The target, a transcriptional regulator of the Lrp/AsnC family from TACK group archaea: MAIVVFILIQTAPGKANAVVEAIRKIEGVKEAYLVTGPYDIIAKIEVADLEELKELVLAKVHTIEGVVRTLTCITV

The starting binder, a helical miniprotein of 86 residues: SNENRKKTKRIIKKFVKFLKENGISEKTIKKATRYATKFLEAYLNGDPEARIYLAELQAVANGLEDVEDSRILEEAILDMLILAMQ

Predicted complex (target, then binder):
């Protein structure tokens, strides 16, 4: 069964458009949107387990140029 | 339960060790460990307030001025969750 997660992403100034396009290409990302507020992007992610979630967040999202911080919201 | 207390201690030991090895300040480790312990005790006992303690722990990570320290604590939280849910 899949784990549904929303990731909030803060980007460096001027990087949000490039980051959201990169986020959308990651396997497991279902949707990603530029948003207003203290974070610049919200992404909906489906992963098989927490190890996959960790890899996605740390190795795939944080490594995109322009990603500053993330907040991982796991559905309950 | 005594098994839940033992599991909590094992996970917290690993959580603290990882943070120390990655240079996180003792002040931050103490604060993060308090919320991590509350989360683990609540989660392993089926307490619905577990999510509140996890949110507090995540807020500690996001409130750190140092972006790299924030990422390190995020990793520690994910490792903790993986162990708790085994």

The site has a helical side, running from target Leu50 to His62, and a strand side that includes target Val68 to Thr72, with target Tyr39 on a nearby loop. The binder's third helix and the loop after it hydrogen-bond to the strand through Gln58, Asn62, Leu64 and Glu65. Its fourth helix lies along the helical side, where binder Glu75 and Asp79 form salt bridges with target Lys54, and binder Leu78, Ile82 and Met85 supply nonpolar packing.

Every structure and effect on binding described here is a computed estimate, plausible but unmeasured. Each mutant is made from, and compared with, the baseline: the best binder so far.

## Mutant 1

Changing arginine 71 to lysine and glutamate 75 to serine is expected to reduce affinity. Binder Lys71 still rests against target His62. Ser75 keeps contact with target Leu58, but it is short and uncharged, and both the packing and the salt bridge with target Lys54 disappear. That loss is the likelier cause.

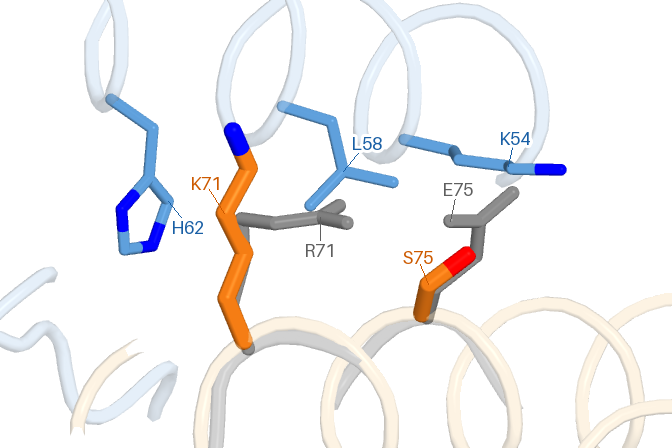
Glutamate 75 to serine and arginine 71 to lysine near target Lys54, Leu58 and His62, with old side chains gray, new ones orange and target residues blue. Dashes in these pictures mark polar contacts in a single prediction; a bond that most other predictions lack is treated as absent in the text.

## Mutant 2

The combination of glutamate 75 to valine and methionine 85 to tyrosine is predicted to be deleterious. Tyr85 meets target Leu50 as methionine does. Val75, like serine, touches target Leu58 but loses target Lys54, suggesting that a nonpolar side chain cannot make up for the missing charge pair.

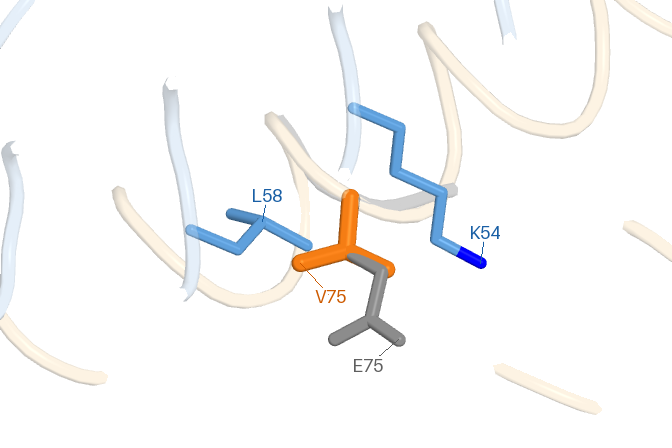
Glutamate 75 to valine, with target Lys54 and Leu58.

## Mutant 3

With arginine 51 to methionine and glutamate 65 to asparagine, affinity is expected to fall. Met51 packs against target Val76, which arginine only grazes, and Asn65 preserves the backbone hydrogen bond to target Arg69. The contacts do not explain the decline, and the baseline stands.

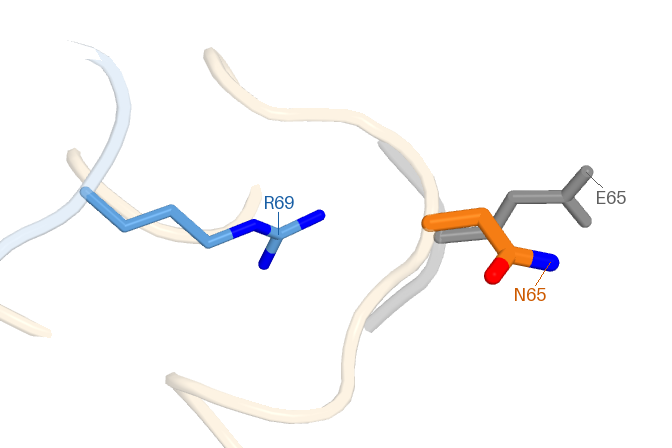
Glutamate 65 to asparagine beside target Arg69.

## Mutant 4

Together, lysine 17 to arginine, asparagine 62 to glutamine, valine 67 to proline and serine 70 to aspartate are expected to enhance affinity. Gln62 retains the hydrogen bonds to target Tyr39, Arg69 and Thr70 and, being one methylene longer, also packs against target Leu71. Pro67 extends its contact from target Val68 to Arg69, while Asp70 turns a glancing approach to that arginine into a salt bridge. Binder position 17 remains outside the interface.

The fit around the strand appears closer, although no single mutation can be credited. All four enter the new baseline.

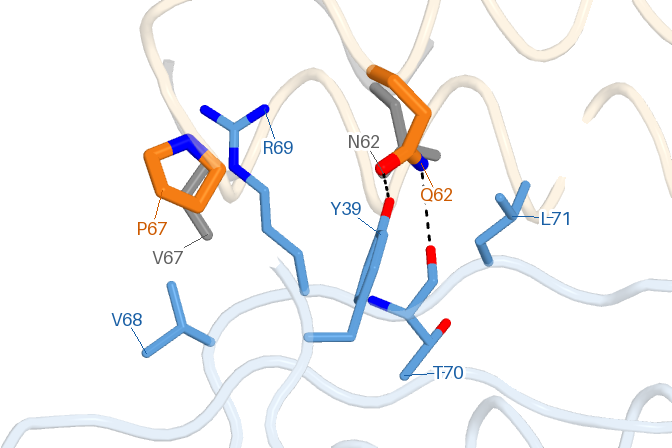
Asparagine 62 to glutamine and valine 67 to proline, with target Tyr39 and Val68 through Leu71.

## Mutant 5

Glutamine 62 to proline, paired with glutamate 74 to serine, is predicted to be strongly deleterious. No reliable binding mode emerges. In the baseline, binder Glu74 hydrogen-bonds to target His62, Thr70 and Thr72, a span probably beyond serine. Proline lacks the side-chain amide that binder Gln62 offers and may also distort its helix.

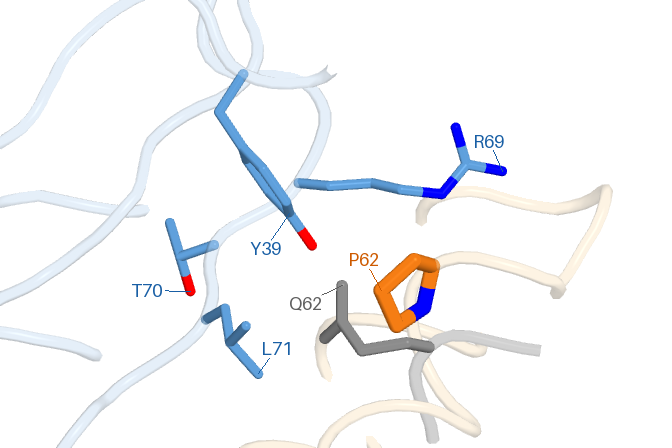
Glutamine 62 to proline, with target Tyr39, Arg69, Thr70 and Leu71.

## Mutant 6

This mutant carries glutamine 62 to leucine, aspartate 70 to leucine, arginine 71 to isoleucine and glutamate 74 to glutamine, and is expected to reduce affinity sharply. Its placement on the target is uncertain. The leucines cannot reproduce side-chain hydrogen bonds or the salt bridge to target Arg69, and binder position 74 loses its charge. The target's polar groups presumably go short of partners.

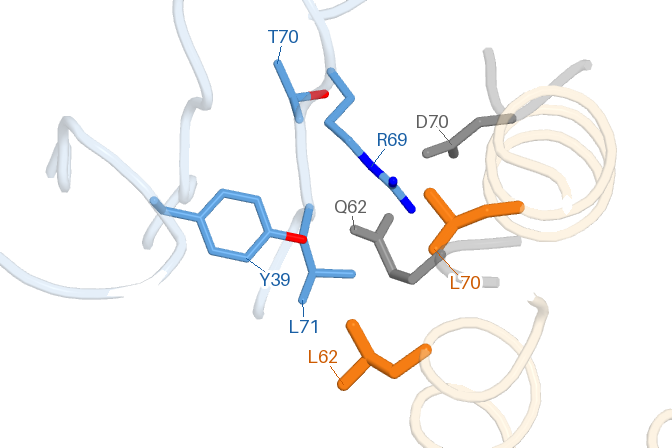
Glutamine 62 and aspartate 70, each to leucine, near target Tyr39 and Arg69 through Leu71.

## Mutant 7

For glutamine 62 to glutamate, arginine 71 to phenylalanine, glutamate 74 to lysine and methionine 85 to asparagine, the predicted effect is highly deleterious. Glu62 keeps its bonds to target Tyr39 and Arg69 but loses target Thr70 and Leu71; unlike an amide, a carboxylate cannot donate to a backbone carbonyl. Lys74 reaches target Thr70 but gives up target His62 and Thr72.

Binder Glu75 also parts from target Lys54, and binder Pro67 from target Arg69. Phe71 gains contact with target Leu58 and Asn85 stays on target Leu50, apparently too little to offset the damage.

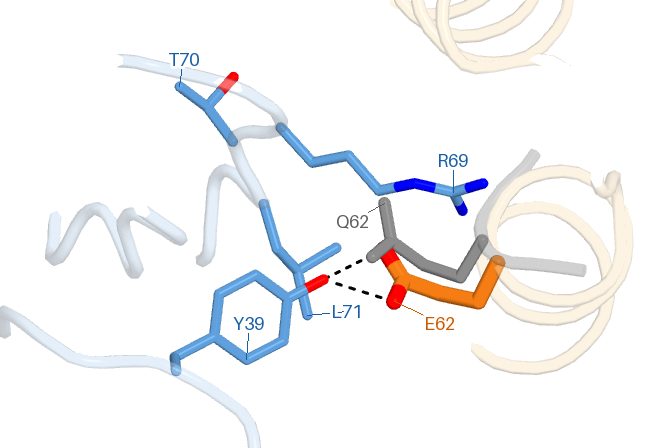
Glutamine 62 to glutamate among target Tyr39, Arg69, Thr70 and Leu71.

## Mutant 8

Alanine 61 to serine with arginine 71 to lysine is predicted to be neutral, and neither is retained. Ser61 merely brushes target Arg69, as alanine does, and Lys71 maintains the packing against target His62. This tolerance of lysine supports the inference that mutant 1 suffers mainly at binder position 75.

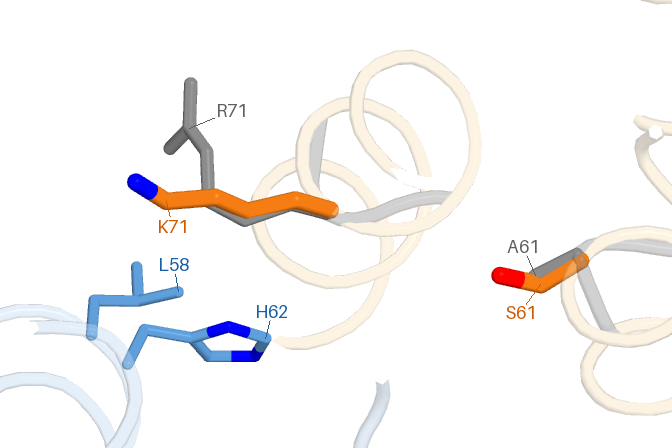
Arginine 71 to lysine and alanine 61 to serine, with target Leu58 and His62.

## Mutant 9

Introducing glutamine 62 to histidine and leucine 81 to threonine is expected to reduce affinity greatly, leaving no trustworthy model of the complex. A rigid imidazole may be unable to match the hydrogen-bond geometry of binder Gln62. Binder Leu81 only skims target Leu50 and Ile74, but a β-branched threonine could weaken its helix, so either mutation may be responsible.

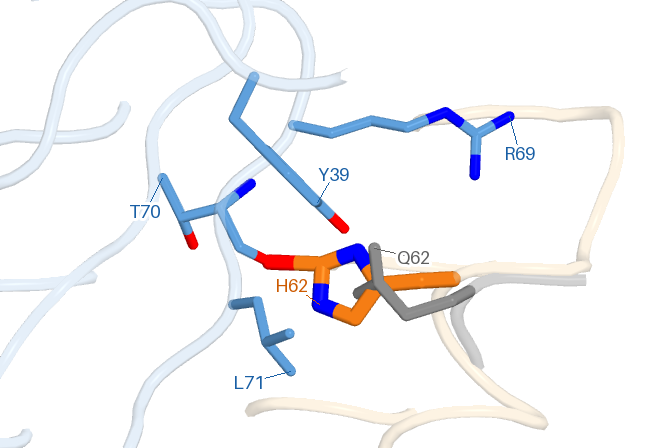
Glutamine 62 to histidine, with target Tyr39 and Arg69 through Leu71.

## Mutant 10

Mutating glutamate 74 to tyrosine and glutamate 75 to lysine is predicted to be severely deleterious. The binder no longer docks convincingly. Tyrosine puts a bulky ring where a carboxylate links target His62, Thr70 and Thr72, and Lys75 would face target Lys54 with a like charge, plausibly turning attraction into repulsion.

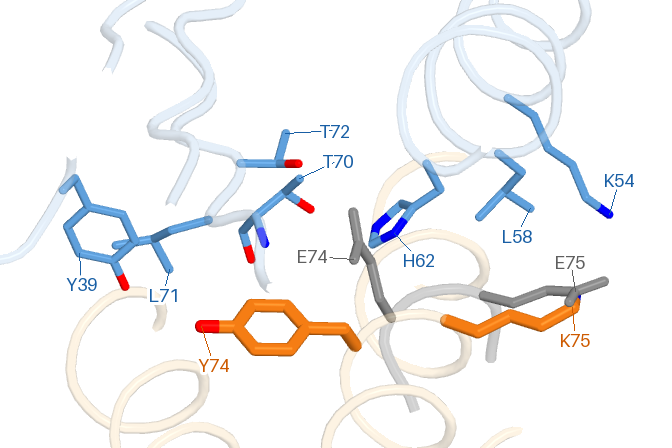
Glutamate 74 to tyrosine and glutamate 75 to lysine, with target residues including Lys54, His62, Thr70 and Thr72.

## Mutant 11

Arginine 51 to proline, glutamate 68 to lysine, aspartate 70 to serine and leucine 83 to glutamate are jointly expected to cause a large drop in affinity. Pro51 packs against target Val76, while Ser70 forfeits the salt bridge to target Arg69. Binder positions 68 and 83 make no lasting target contact, before or after.

Elsewhere, binder Glu74 loses its bonds to target His62 and Thr70, and binder Leu78 leaves target Leu53. The fourth helix, which bears three of the mutations, may have shifted.

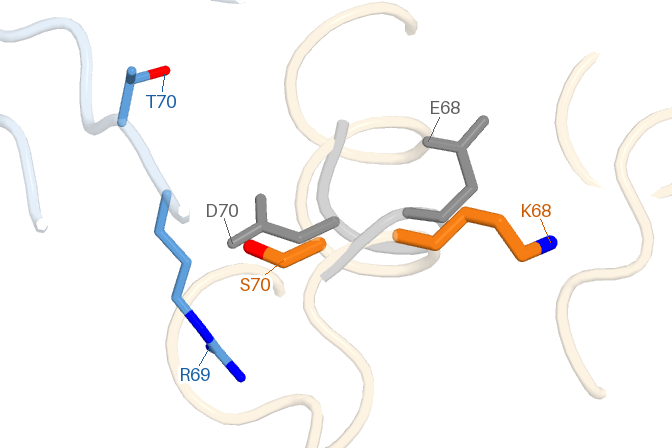
Aspartate 70 to serine and glutamate 68 to lysine near target Arg69 and Thr70.

## Mutant 12

Combining arginine 51 to proline with glutamate 65 to proline is predicted to be beneficial, and both join the baseline. Pro51 again packs on target Val76, though methionine makes that contact in mutant 3 without an overall gain. Pro65 preserves the backbone hydrogen bond to target Arg69, and its ring may stiffen the loop in a suitable shape. The two contributions cannot be separated, but Pro51 now seems unlikely to explain mutant 11.

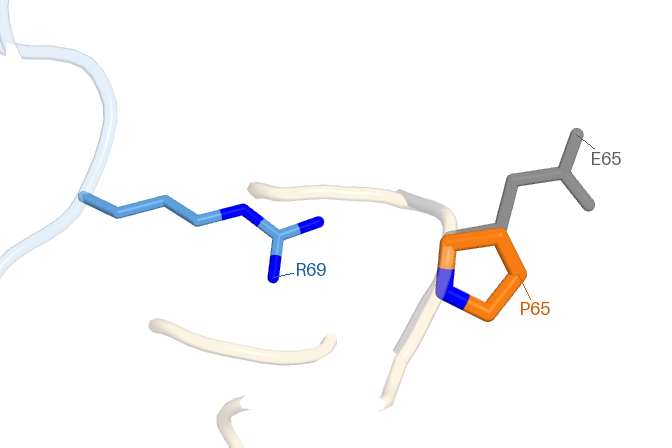
Glutamate 65 to proline next to target Arg69.

## Mutant 13

The set of glutamine 58 to histidine, arginine 71 to isoleucine, glutamate 75 to methionine and isoleucine 82 to leucine is expected to reduce affinity steeply. The bound arrangement is unresolved. Baseline Gln58 packs on target Leu71 and bonds to the backbone of target Thr72, while Glu75 and Ile82 both engage target Lys54. Both sides of the site are therefore probably disturbed.

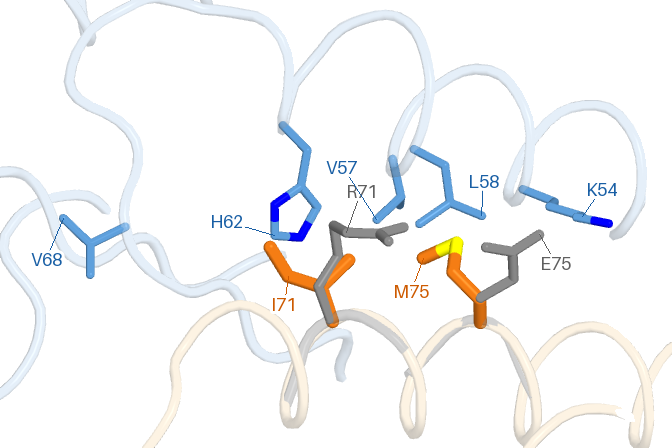
Glutamate 75 to methionine and arginine 71 to isoleucine, overlaid on the baseline pose, with target Lys54, Val57, Leu58, His62 and Val68.

## Mutant 14

Leucine 64 to arginine plus isoleucine 82 to methionine is predicted to be very deleterious. Met82 keeps target Leu50 and Glu51 but loses target Lys54. Arg64 holds its backbone bond to target Arg69, yet binder Gln62 and Pro65 lose theirs, and Gln62 also releases target Thr70. A positive charge so close to the target's arginine may unsettle the loop.

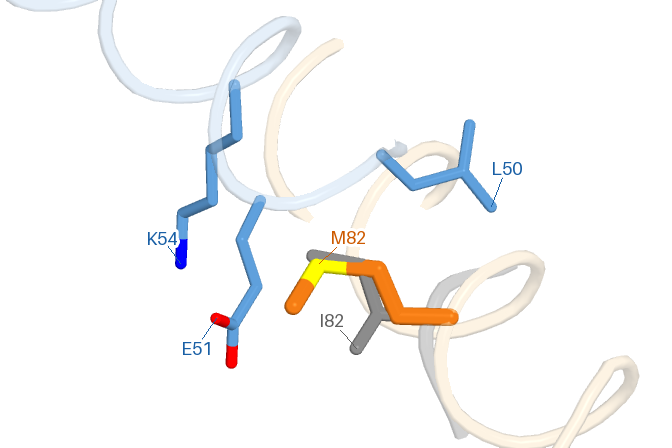
Isoleucine 82 to methionine, with target Leu50, Glu51 and Lys54.

## Mutant 15

With aspartate 70 to asparagine, arginine 71 to alanine, glutamate 75 to serine and leucine 78 to lysine, a major reduction in affinity is expected. No dependable complex is obtained. The mutations remove charge partners for target Arg69 and Lys54 and truncate the side chain resting on target His62. Lys78 also brings a probably unwelcome charge to where leucine packs against target Leu53 and Lys54.

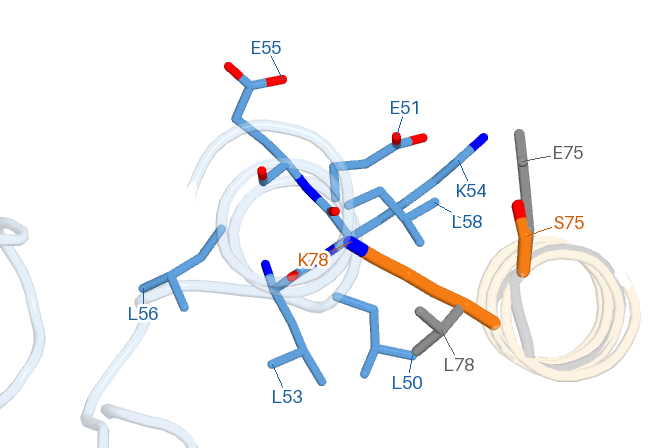
Leucine 78 to lysine and glutamate 75 to serine, overlaid on the baseline pose, with target residues including Leu53, Lys54 and Leu58.

## Mutant 16

Arginine 71 to tryptophan and glutamate 74 to lysine are together predicted to be strongly deleterious, and the binder's position becomes indeterminate. In this baseline, binder Glu74 only lightly contacts target Thr70 through Thr72, so broken hydrogen bonds are an insufficient explanation. Charge reversal, or crowding of target His62 by the indole, may contribute.

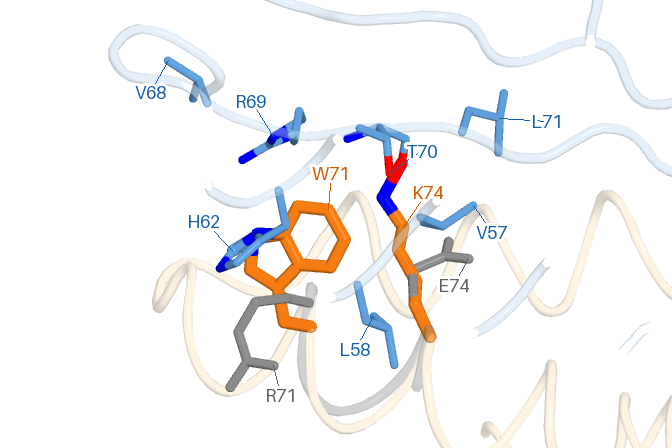
Arginine 71 to tryptophan and glutamate 74 to lysine, with target residues including Leu58, His62 and Thr70.

## Mutant 17

The mutations arginine 17 to lysine, glutamate 56 to lysine, aspartate 70 to serine and methionine 85 to lysine are predicted to be neutral overall and are not kept. Binder positions 17 and 56 have no persistent target contact, and Lys85 still packs on target Leu50, presumably through its methylenes. Ser70 loses the packing and salt bridge with target Arg69, which thus appear dispensable here.

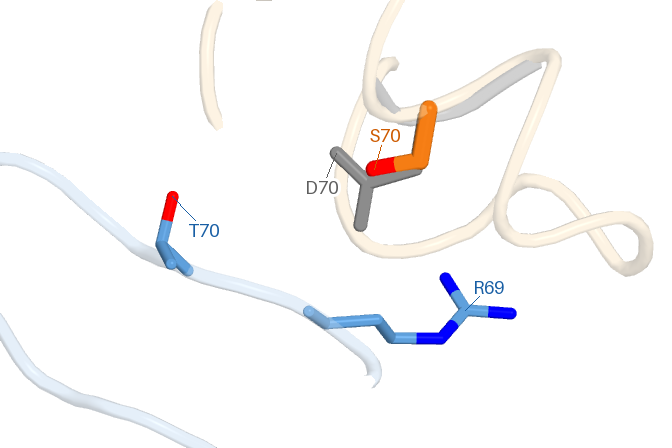
Aspartate 70 to serine beside target Arg69 and Thr70.

## Mutant 18

Changing asparagine 4 to aspartate and alanine 61 to glycine is expected to enhance affinity, and both are carried forward. Asp4 lies outside the interface, Gly61 grazes target Arg69 as alanine does, and binder Gln62 actually loses its bond to the backbone of target Thr70. The contacts leave the gain unexplained.

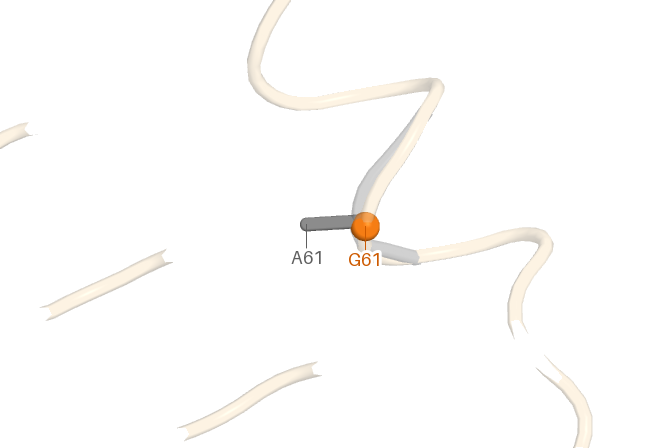
Alanine 61 to glycine, with no target residue near enough to be drawn.

## The resulting binder

The best design combines the mutations of mutants 4, 12 and 18: SNEDRKKTKRIIKKFVRFLKENGISEKTIKKATRYATKFLEAYLNGDPEAPIYLAELQAVGQGLPDPEDDRILEEAILDMLILAMQ

Its interface is modelled with confidence, and its predicted affinity is far higher than that of the starting binder.

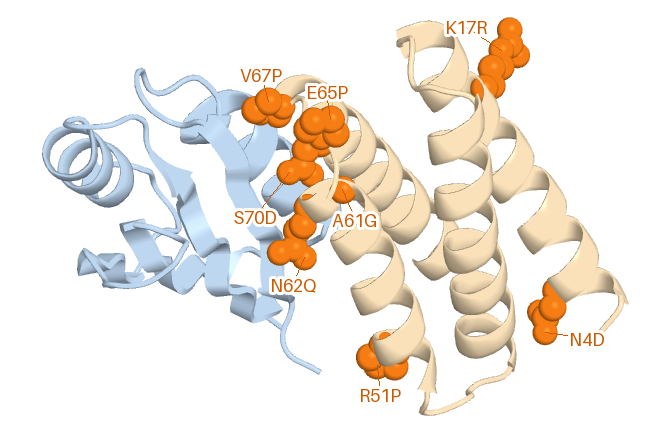
The final complex, with the target pale blue, the binder pale orange and side chains that differ from the start as orange spheres.

## What the target asks of a binder

Along the target's strand, the predictions favor amide side chains at binder positions 58 and 62, which combine hydrogen bonding with packing on target Leu71. The loop at binder positions 64 and 65 should present its backbone to target Arg69. Prolines at binder positions 51, 65 and 67 and glycine at 61 all belong to improved mutants, although none is tested alone.

On the binder's fourth helix, they favor Glu74 for target His62, Thr70 and Thr72, the acidic Glu75 and Asp79 for target Lys54, and the nonpolar Leu78 and Ile82 for the patch around target Leu50, Leu53 and Lys54. Arginine or lysine suits binder position 71. Aspartate at 70 pairs with target Arg69 but seems optional, and position 85 accepts lysine as well as methionine.

The predictions argue against replacing binder Glu74 or Glu75, exchanging Gln62 for proline, leucine, glutamate or histidine, and placing positive charge at binder position 64 or 78. These warnings rest on combined mutations, but share a theme: this target appears to want its basic and polar groups met by complementary partners, with hydrophobic packing alongside.